# Substitutions in an antibody Fv directed at a THUMP domain

The target was the THUMP domain of human THUMP domain-containing protein 1.

Target sequence: DMYKTKKKKTRVILRMLPISGTCKAFLEDMKKYAETFLEPWFKAPNKGTFQIVYKSRNNSHVNREEVIRELAGIVCTLNSENKVDLTNPQYTVVVEIIKAVCCLSVVK

Starting Fv, with the heavy chain (HC) and light chain (LC) each numbered sequentially: VH: EVQLVESGGGLVQPGGSLRLSCAASGFTISDYYMNWVRQAPGKGLEWVGQIDAGSNSGTTHYAESVKGRFTISRDDSKNSLYLQMNSLKTEDTAVYYCARDSEYIPEIAYWGQGTTVTVSS VL: DIVMTQTPLSLSVTPGQPASISCKSSQSLYHLGIGYRLNWVLQKPGQSPQRLIYEADIRASGVPDRFSGSGSGTDFTLKISRVEAEDVGVYYCMQTRSLYTFGQGTKLEIK

Computed backbone of the complex, before any changes:
């Protein structure tokens, strides 16, 4: 099931993401949130292959490369058997930043 | 300090073979998906093929125009990428670029300076 | 295979004027409901290609803010708000949804 929240029904219709969560769009807040948020897919004994989708709009204070590196680092720390696959990943970690809000999702 | 330096280009006859090299510095080549991209004189960019990063790597992908004739390989001890080109045709004449993907996103982050291959009778 | 079609193939612009380049894909580049696997690459005269735009609209590091990307689905646009002399070169769109495919390129010249 791809639908997660009723409060965002209009937004969900335009964006059919199965699971998401939000935090402040600052690196420390994103890291702290991601450590717990990513556990269902990536914490041992769970494991998988992944790639990242990064989308940012109306935000100039967050460095794309730094965010990607730190979030991927968390995936790998949760389980060292997690591996990148740019061609056919089991999971895609979706990072969407709009102004001061970061939305994280994991999509199959 | 990411650098990619291609070499091995030259003049070769149709039907011949040539091996291109790409020496990587500033990163460990086996950690990244690596690509070959070519550009025929006066023409646009054409993706040639890719070798997967890491793990059970050796998995390669090729454009249809070169499948069966070109082979991509990697030598981790020399931190180098290779393109073996066999059964060369005049349409393979191009500048060949080595290109490195970003680590976690399918996108090209770095390009080499290119090496020129000329296939003519 | 995903086919990428650019228009125009050549563009001549007076310095200080805007430029717009269109890129259409044969299949949706929409990825997982939110992102687009569409990049823009610039090749200046005599140089190797260099990264310009990721995910349809994110400028690569060091790219001036006069460059912007937009679009969704199969239709994408690169805009330069005020063309400068150093912007001369060939602009390529590149899909990264299924391996890689480049558009034909758009040559930008100063008039």
């Amino acid at each position: 099931d791809m639908y997660k929240t009723k409060k965002k029904k209009t937004r969900v219709i335009l964006r059919m993401l199965p699971i998401s969560g939000t935090c402040k769009a600052f690196l420390e807040d994103m890291k702290k949130y991601a450590e717990t948020f990513l556990e269902p897919w990536f914490k041992a004994p769970n494991k998988g292959t992944f790639q990242i989708v990064y989308k940012s709009r109306n935000n100039s204070h967050v460095n794309r490369e730094e965010v990607i590196r730190e979030l991927a680092g968390i995936v790998c720390t949760l389980n060292s058997e997690n591996k990148v696959d740019l061609t056919n990943p089991q999971y895609t970690v979706v990072v969407e930043i709009i102004k001061a809000v970061c939305c994280l999702s994991v999509v199959k | 300090e990411v650098q990619l330096v291609e070499s091995g280009g030259g003049l070769v006859q149709p039907g011949g073979s040539l091996r291109l090299s790409c020496a990587a510095s500033g990163f460990t080549i086996s950690d990244y998906y690596m690509n070959w991209v070519r550009q025929a004189p006066g023409k646009g960019l054409e993706w040639v093929g890719q070798i997967d990063a890491g793990s059970n790597s050796g998995t390669t992908h090729y454009a249809e125009s070169v499948k069966g004739r070109f082979t991509i390989s990697r030598d981790d001890s020399k931190n180098s990428l290779y393109l073996q080109m066999n059964s060369l045709k005049t349409e393979d004449t191009a500048v060949y670029y080595c290109a490195r993907d970003s680590e976690y996103i399918p996108e090209i982050a770095y390009w080499g300076q290119g090496t020129t291959v000329t296939v003519s009778s | 295979d995903i086919v990428m079609t650019q228009t125009p193939l050549s563009l001549s612009v007076t310095p200080g004027q805007p430029a717009s380049i269109s890129c259409k894909s044969s299949q949706s580049l929409y990825h997982l409901g939110i992102g687009y696997r569409l990049n823009w690459v610039l090749q200046k005269p005599g140089q190797s290609p260099q990264r310009l735009i990721y995910e349809a609209d994110i400028r690569a590091s060091g790219v001036p803010d006069r460059f912007s990307g937009s679009g969704s689905g199969t239709d994408f646009t690169l805009k330069i708000s005020r063309v400068e002399a150093e912007d001369v070169g060939v602009y390529y769109c590149m899909q990264t949804r299924s391996l890689y495919t480049f558009g034909q390129g758009t040559k930008l010249e100063i008039k």

All structures and outcomes were inferred from a structure prediction model, and none was measured.

## HC N56->I with LC H31->Y, I34->G and G35->V

In CDR-L1, LC H31 rested on target V53, LC I34 lay against target V94 and E96, and LC G35 grazed target V53. HC N56, in CDR-H2, had no stable contact.

The predicted effect was neutral, so the starting design remained the parent, the best design so far and the basis of the next mutant. LC Y31 spread over target Q51, V53 and T92 and hydrogen-bonded to T92, while LC G34 lost the isoleucine's packing. Gain and loss may have cancelled.

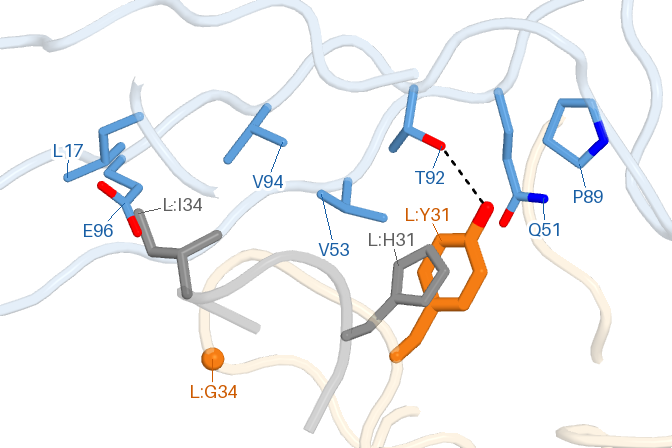
LC H31->Y and I34->G near target Q51, V53, T92, V94 and E96, with old side chains gray, new ones orange and target residues blue. The close-ups each come from a single predicted structure, whose polar contacts are dashed; only those that persist from model to model count as bonds in the text.

## HC I105->W and E107->Y with LC I34->N

In CDR-H3, HC I105 sat against target I52 and I68, and HC E107 formed a salt bridge with target R64. LC I34 covered target V94 and E96.

This mutant was a far poorer predicted binder and was dropped. It could not be placed reliably on the target, so contacts offered no explanation. Crowding by the aromatic rings and loss of nonpolar packing were both plausible.

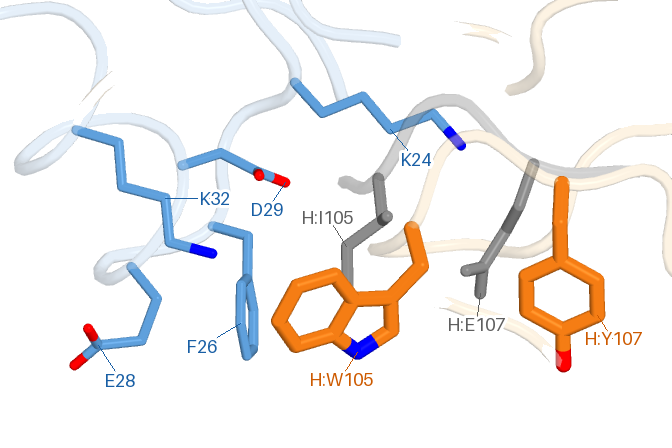
HC I105->W and E107->Y, with the old binder laid onto the new pose, near target K24, F26, E28, D29 and K32.

## HC Y33->L and Y104->M with LC Y30->M

HC Y33, in CDR-H1, touched target D85 and L86 and hydrogen-bonded to the L86 backbone. HC Y104, in CDR-H3, nestled among target F50, I52, I68, A72 and V84, with a backbone hydrogen bond to I52. LC Y30 had no regular partner.

The mutant underperformed in silico, and the parent was kept. The pose shifted, with HC M104 reaching only target I68 and A72, and HC L33 only target L86. Neighboring HC I105 and P106 also lost packing, suggesting that CDR-H3 was less well seated.

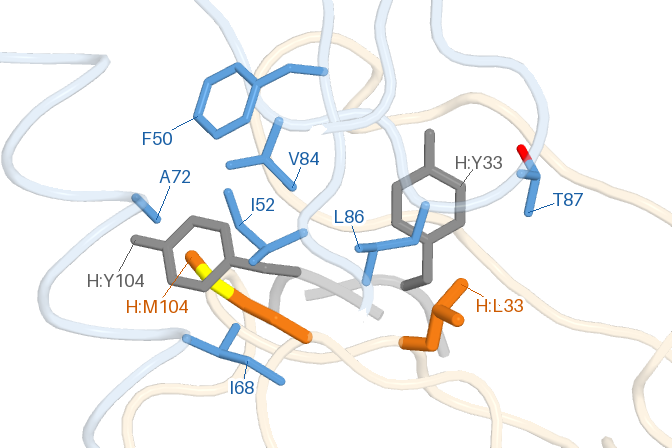
HC Y104->M and Y33->L among target F50, I52, I68, A72, V84 and L86.

## HC E103->I and Y104->D with LC I34->R and I58->A

HC E103 brushed target V84 and L86, and HC Y104 occupied the nonpolar patch around target I68. LC I34 contacted target V94 and E96, while LC I58, in CDR-L2, leaned on target Y54.

The predicted effect was strongly negative, and nothing was retained. No dependable pose emerged. An aspartate facing a nonpolar patch would be costly to desolvate, although any of the other substitutions could have contributed.

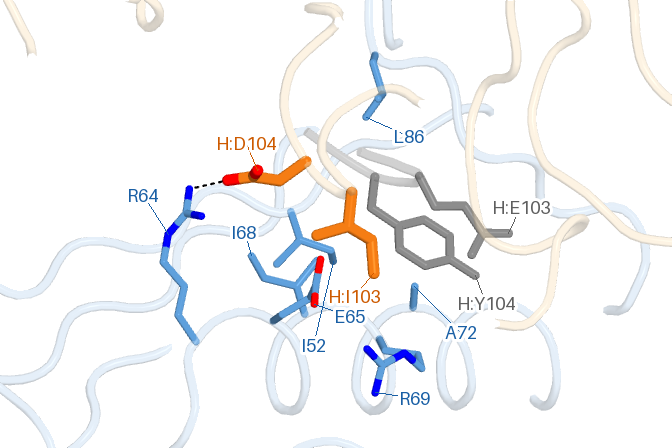
HC Y104->D and E103->I with target I52, R64, I68, A72 and L86.

## HC D52->S and I105->L with LC I34->N and R37->Y

HC D52, in CDR-H2, skimmed target T87, and HC I105 met target I52 and I68. LC I34 lay on target V94 and E96, while LC R37 hydrogen-bonded to target Q51 and the I52 backbone.

By the score, the mutant was far inferior, and the parent stood. Its placement was too uncertain for contacts to be read. A polar asparagine may have suited the surface at target V94 poorly, but that substitution was not isolated.

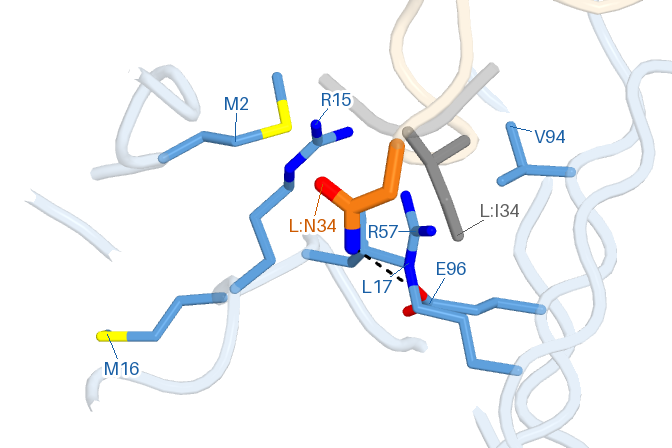
LC I34->N with target R15, M16, L17, V94 and E96.

## HC Y33->D with LC H31->Y and I34->G

HC Y33 lay along target D85 and L86, LC H31 on target V53, and LC I34 on target V94 and E96.

The mutant underperformed badly in silico and was discarded, with no trustworthy pose. Both LC substitutions had been tolerated in the first mutant, so suspicion fell on HC D33, which target D85 might repel. The absence of LC V35 could also have mattered.

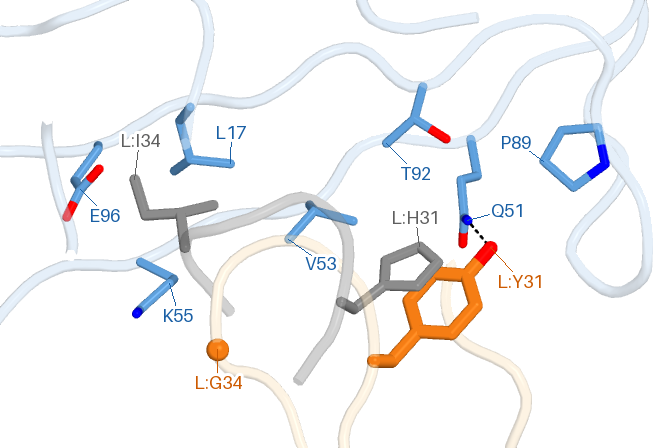
LC H31->Y and I34->G with target Q51, V53, K55, T92 and E96.

## HC Y33->N with LC H31->Y and G35->V

HC Y33 held the target loop at D85 and L86 through packing and a hydrogen bond. LC H31 rested on target V53, which LC G35 scarcely reached.

The predicted effect was positive, and this mutant became the parent. LC Y31 covered target Q51 and V53 and hydrogen-bonded to Q51, while LC V35 and I34 both closed onto target V53. HC N33 made only light contact and HC Y104 lost target F50 and I52, but HC D52 gained a hydrogen bond to target T87. Fuller burial of target V53, with LC I34 preserved, was a likely contributor.

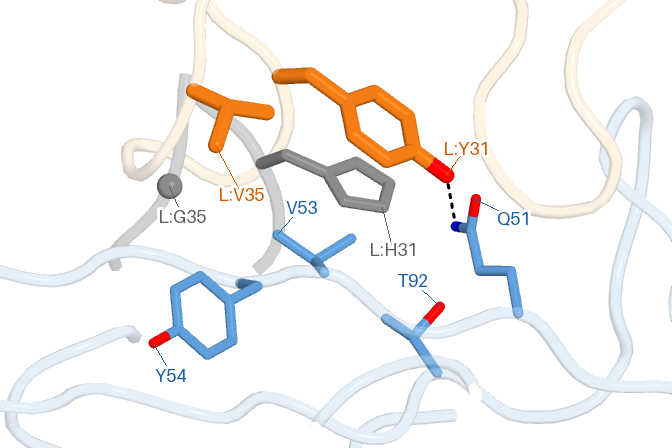
LC H31->Y and G35->V beside target Q51, V53, Y54 and T92.

## HC D101->V, E103->Q and I105->T with LC G33->A

In the new parent, HC E103 grazed target V84 and L86, and HC I105 grazed target R64 and L86. Neither HC D101 nor LC G33 had a lasting contact.

The mutant outperformed its parent in silico and replaced it. The new side chains touched the target only lightly, although LC V35 gained packing on target K55 and LC Y54 on target R64. Direct contacts explained little. Removing acidic groups near nonpolar target V84 and L86 may have lowered the cost of shedding water.

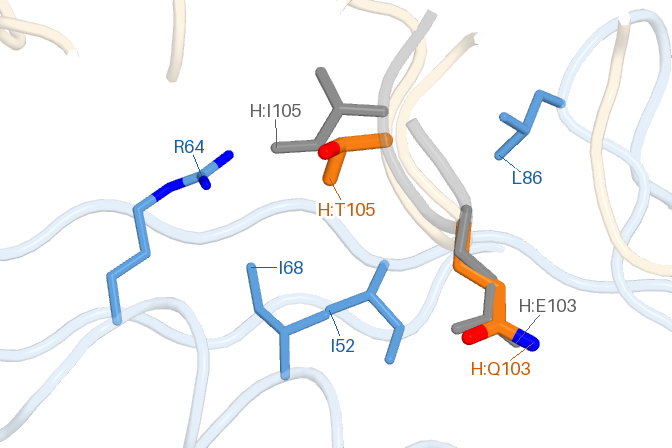
HC I105->T and E103->Q near target I52, R64, I68 and L86.

## HC T105->I and E107->D with LC Y30->Q and Y36->D

HC T105 lightly touched target I52, R64, I68 and L86, and HC E107 just reached target R64. Neither LC tyrosine engaged the target consistently.

The score was essentially unchanged, and the parent stayed. The new residues remained marginal to the interface, which probably explained the tolerance. Elsewhere, hydrogen bonds to target T87 disappeared as LC Y31 gained one to target T92.

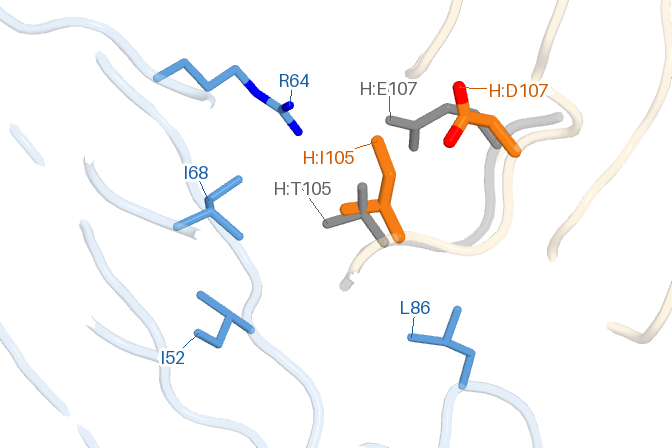
HC T105->I and E107->D near target I52, R64, I68 and L86.

## HC Y104->L with LC Y54->W and D57->A

HC Y104 sat on target I68, A72 and V84. Framework residue LC Y54 lay against target R64 and hydrogen-bonded to target E65, while LC D57 formed a salt bridge with target K55.

This was a comparable predicted binder and was not adopted. HC L104 covered the same patch plus target R69, and LC W54 lay on target R64 and E65, suggesting that nonpolar bulk could stand in for either tyrosine. The salt bridge vanished, perhaps offset by a new hydrogen bond from LC Y30 to target K55.

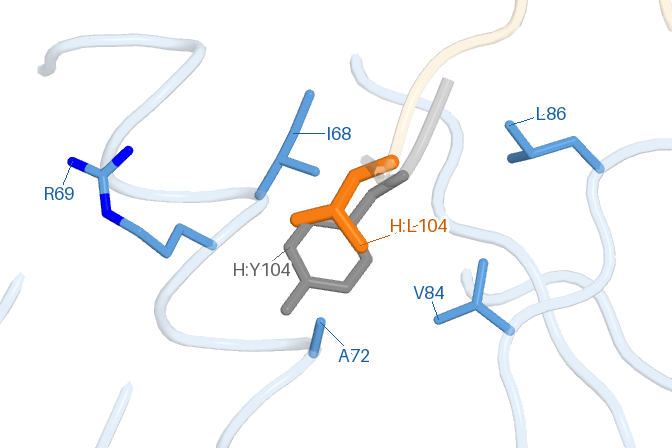
HC Y104->L among target I68, R69, A72, V84 and L86.

## HC N33->Y and T105->I with LC Y30->L and A33->G

The old contacts were all faint: HC N33 with target L86 and T87, HC T105 with target I52, R64, I68 and L86, and LC A33 with target R15. LC Y30 had none that persisted.

The mutant was inferior by the score and was set aside. HC Y33 regained its hydrogen bond to the target L86 backbone, and HC I105 met target I68, but HC Q50 and D52 lost their bonds to target T87. Those bonds had been lost earlier without penalty, so the contacts did not fully explain the decline.

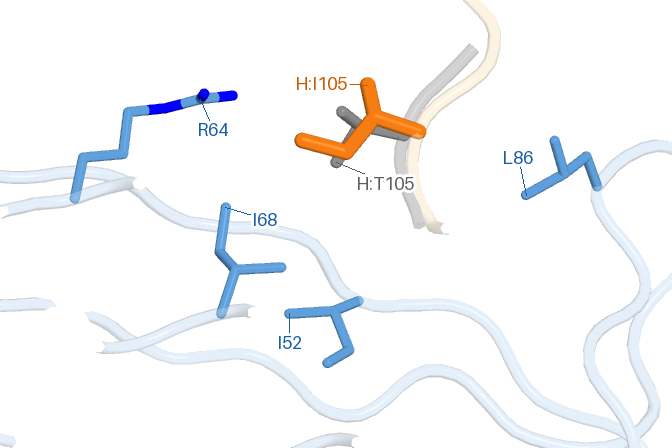
HC T105->I beside target I52, R64, I68 and L86.

## HC Q50->T and E107->W with LC A33->D and E55->Q

HC Q50, in CDR-H2, hydrogen-bonded to target T87. LC E55, in CDR-L2, formed a salt bridge with target R64, which HC E107 brushed. LC A33 grazed target R15.

The predicted effect was negative, leaving the parent in place. HC T50 and W107 found no stable partners, LC Q55 traded the salt bridge for hydrogen bonds to target R64 and the Y54 backbone, and LC D33 approached target D1. Poorer charge complementarity was a reasonable explanation.

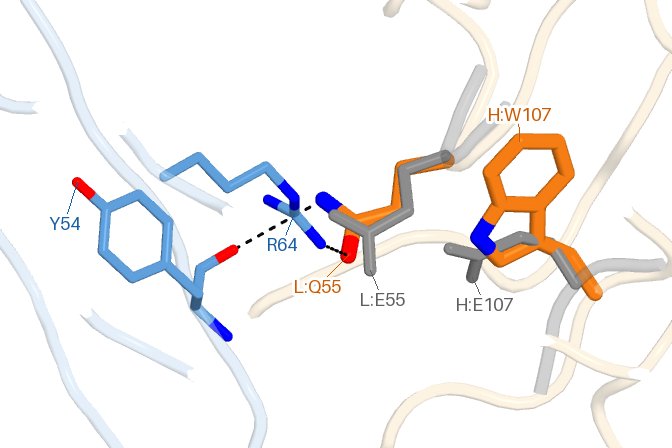
LC E55->Q and HC E107->W with target Y54 and R64.

## HC N56->I with LC L32->V and R37->Y

In CDR-L1, LC L32 rested on target T92 and LC R37 hydrogen-bonded to target Q51. HC N56 had no settled contact.

The mutant roughly matched the parent in silico and was not carried forward. LC V32 moved onto target V53 and V94, LC Y37 kept the bond to target Q51, and HC I56 reached target D85. LC Y31 shifted from target Q51 to T92, so contacts seemed mainly to have been redistributed.

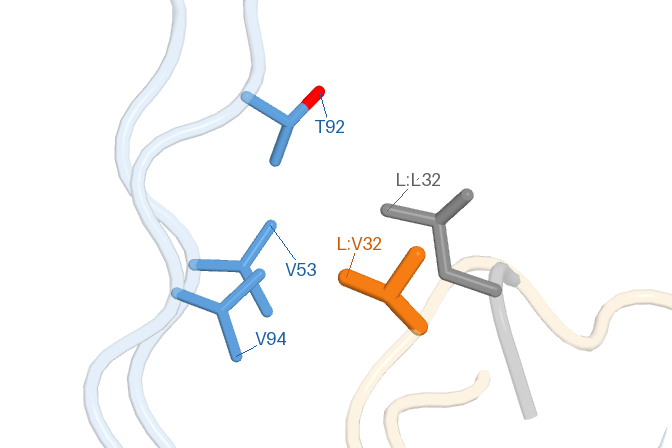
LC L32->V beside target V53, T92 and V94.

## HC N56->I with LC L32->V, R37->Y and T96->S

Again, LC L32 contacted target T92 and LC R37 bonded to target Q51. Neither HC N56 nor LC T96, in CDR-L3, had a regular partner.

This mutant was a better predicted binder and became the parent. LC V32 lay across target V53 and T92, LC Y37 bonded to target Q51, and LC Y31 bonded to target T92. Only LC T96->S distinguished it from the preceding mutant, yet the serine made no stable contact. An indirect effect on loop positioning was possible, as was variation between predictions.

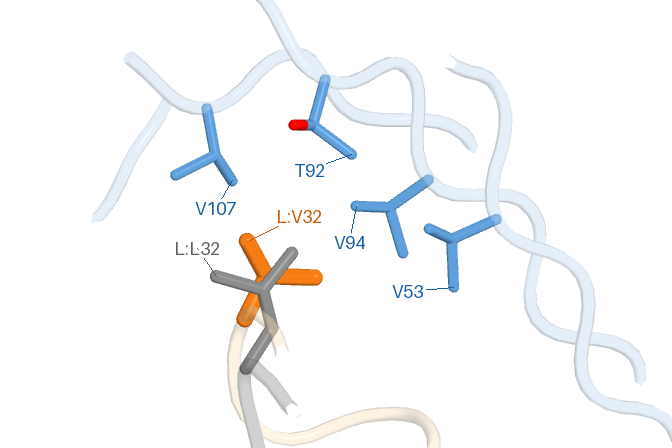
LC L32->V beside target V53, T92, V94 and V107.

## HC I29->F with LC V32->P, I34->G and Y37->R

LC V32 touched target V53 and T92, LC I34 spanned target V53, K55, V94 and E96, and LC Y37 bonded to target Q51. HC I29 had no steady partner.

The mutant underperformed in silico and was dropped. LC R37 preserved the hydrogen bond, but LC P32 only skimmed target V53, and LC G34 offered just a backbone bond to target K55. Stripping nonpolar cover from the target strands was the likely cost.

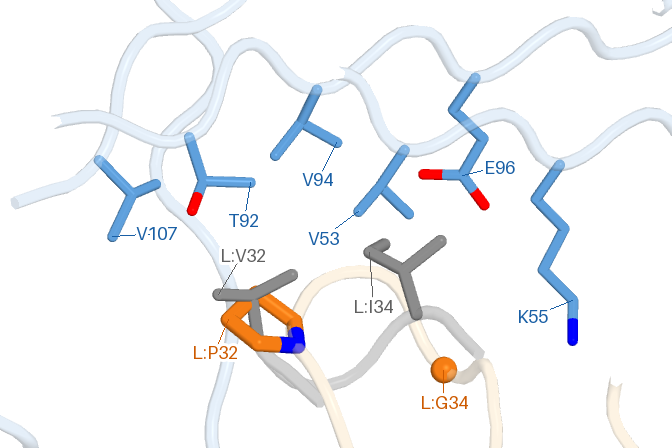
LC I34->G and V32->P over target V53, K55, T92, V94 and E96.

## LC V32->F, I34->Y, Y54->T and I58->D

LC V32 and I34 covered the target strands around V53, T92 and V94. At the target helix, LC Y54 hydrogen-bonded to E65 and LC I58 leaned on R64.

The result was a much poorer predicted binder, and the parent was retained. LC F32 reached target R15, T92 and V107, but LC Y34 and T54 hardly touched the target. New salt bridges from LC D58 and HC E107 to target R64 apparently could not repay the lost packing and hydrogen bonds.

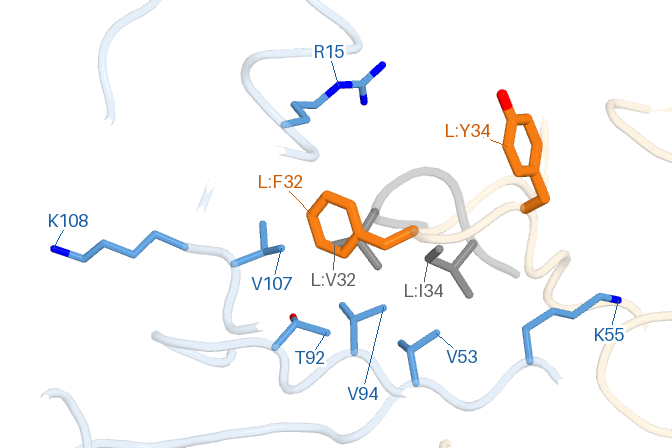
LC V32->F and I34->Y with target R15, V53, K55, T92, V94 and V107.

## HC A53->S with LC V32->P, I34->G and Y37->L

LC V32 sat on target V53 and T92, LC I34 on target V53, K55, V94 and E96, and LC Y37 bonded to target Q51. HC A53 had no persistent contact.

The predicted effect was negative, so the parent stood. LC P32 moved to target V107, LC G34 merely grazed target K55, and LC L37, lacking a polar side chain, lost the bond to target Q51. Thinner coverage of the strands again seemed responsible.

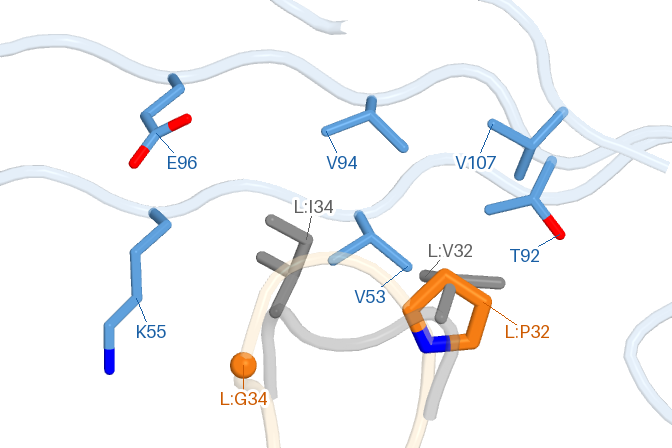
LC V32->P and I34->G near target V53, K55, V94 and V107.

## The resulting design

The best design carried HC Y33->N, N56->I, D101->V, E103->Q and I105->T, with LC H31->Y, L32->V, G33->A, G35->V, R37->Y and T96->S. It was far superior to the start by the score, and its interface was predicted with confidence.

Final sequence: VH: EVQLVESGGGLVQPGGSLRLSCAASGFTISDYNMNWVRQAPGKGLEWVGQIDAGSISGTTHYAESVKGRFTISRDDSKNSLYLQMNSLKTEDTAVYYCARVSQYTPEIAYWGQGTTVTVSS VL: DIVMTQTPLSLSVTPGQPASISCKSSQSLYYVAIVYYLNWVLQKPGQSPQRLIYEADIRASGVPDRFSGSGSGTDFTLKISRVEAEDVGVYYCMQSRSLYTFGQGTKLEIK

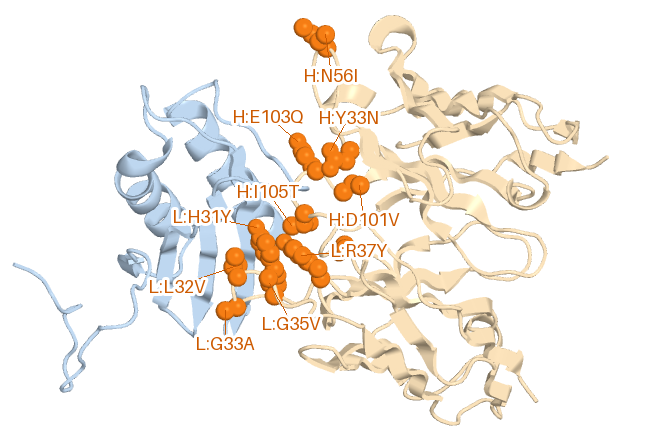
The whole final complex, with the target pale blue, the binder pale orange and side chains that differ from the start as orange spheres.

## What the predictions favored

On the target strands, the predictions favored compact nonpolar side chains, LC V32, I34 and V35, around target V53 and V94, with LC Y31 bonding to target Q51 or T92. Either tyrosine or arginine at LC 37 could bond to target Q51. No mutant that replaced LC I34 improved, although that substitution never came alone.

The patch at target I68, A72 and V84 suited tyrosine or leucine at HC 104. Target R64 and E65 were met by acidic LC E55, nonpolar LC I58 and an aromatic ring at LC 54. Polar HC Q50 and D52 bonded to target T87, although these bonds, like the salt bridge from LC D57 to target K55, could be traded for others.

Because substitutions came in groups, the warnings remained inferences. The predictions argued against aspartate at HC 33, HC 104 or LC 33, against large aromatics at HC 105 or 107, and most consistently against exchanging LC I34 for glycine or a polar, charged or aromatic residue.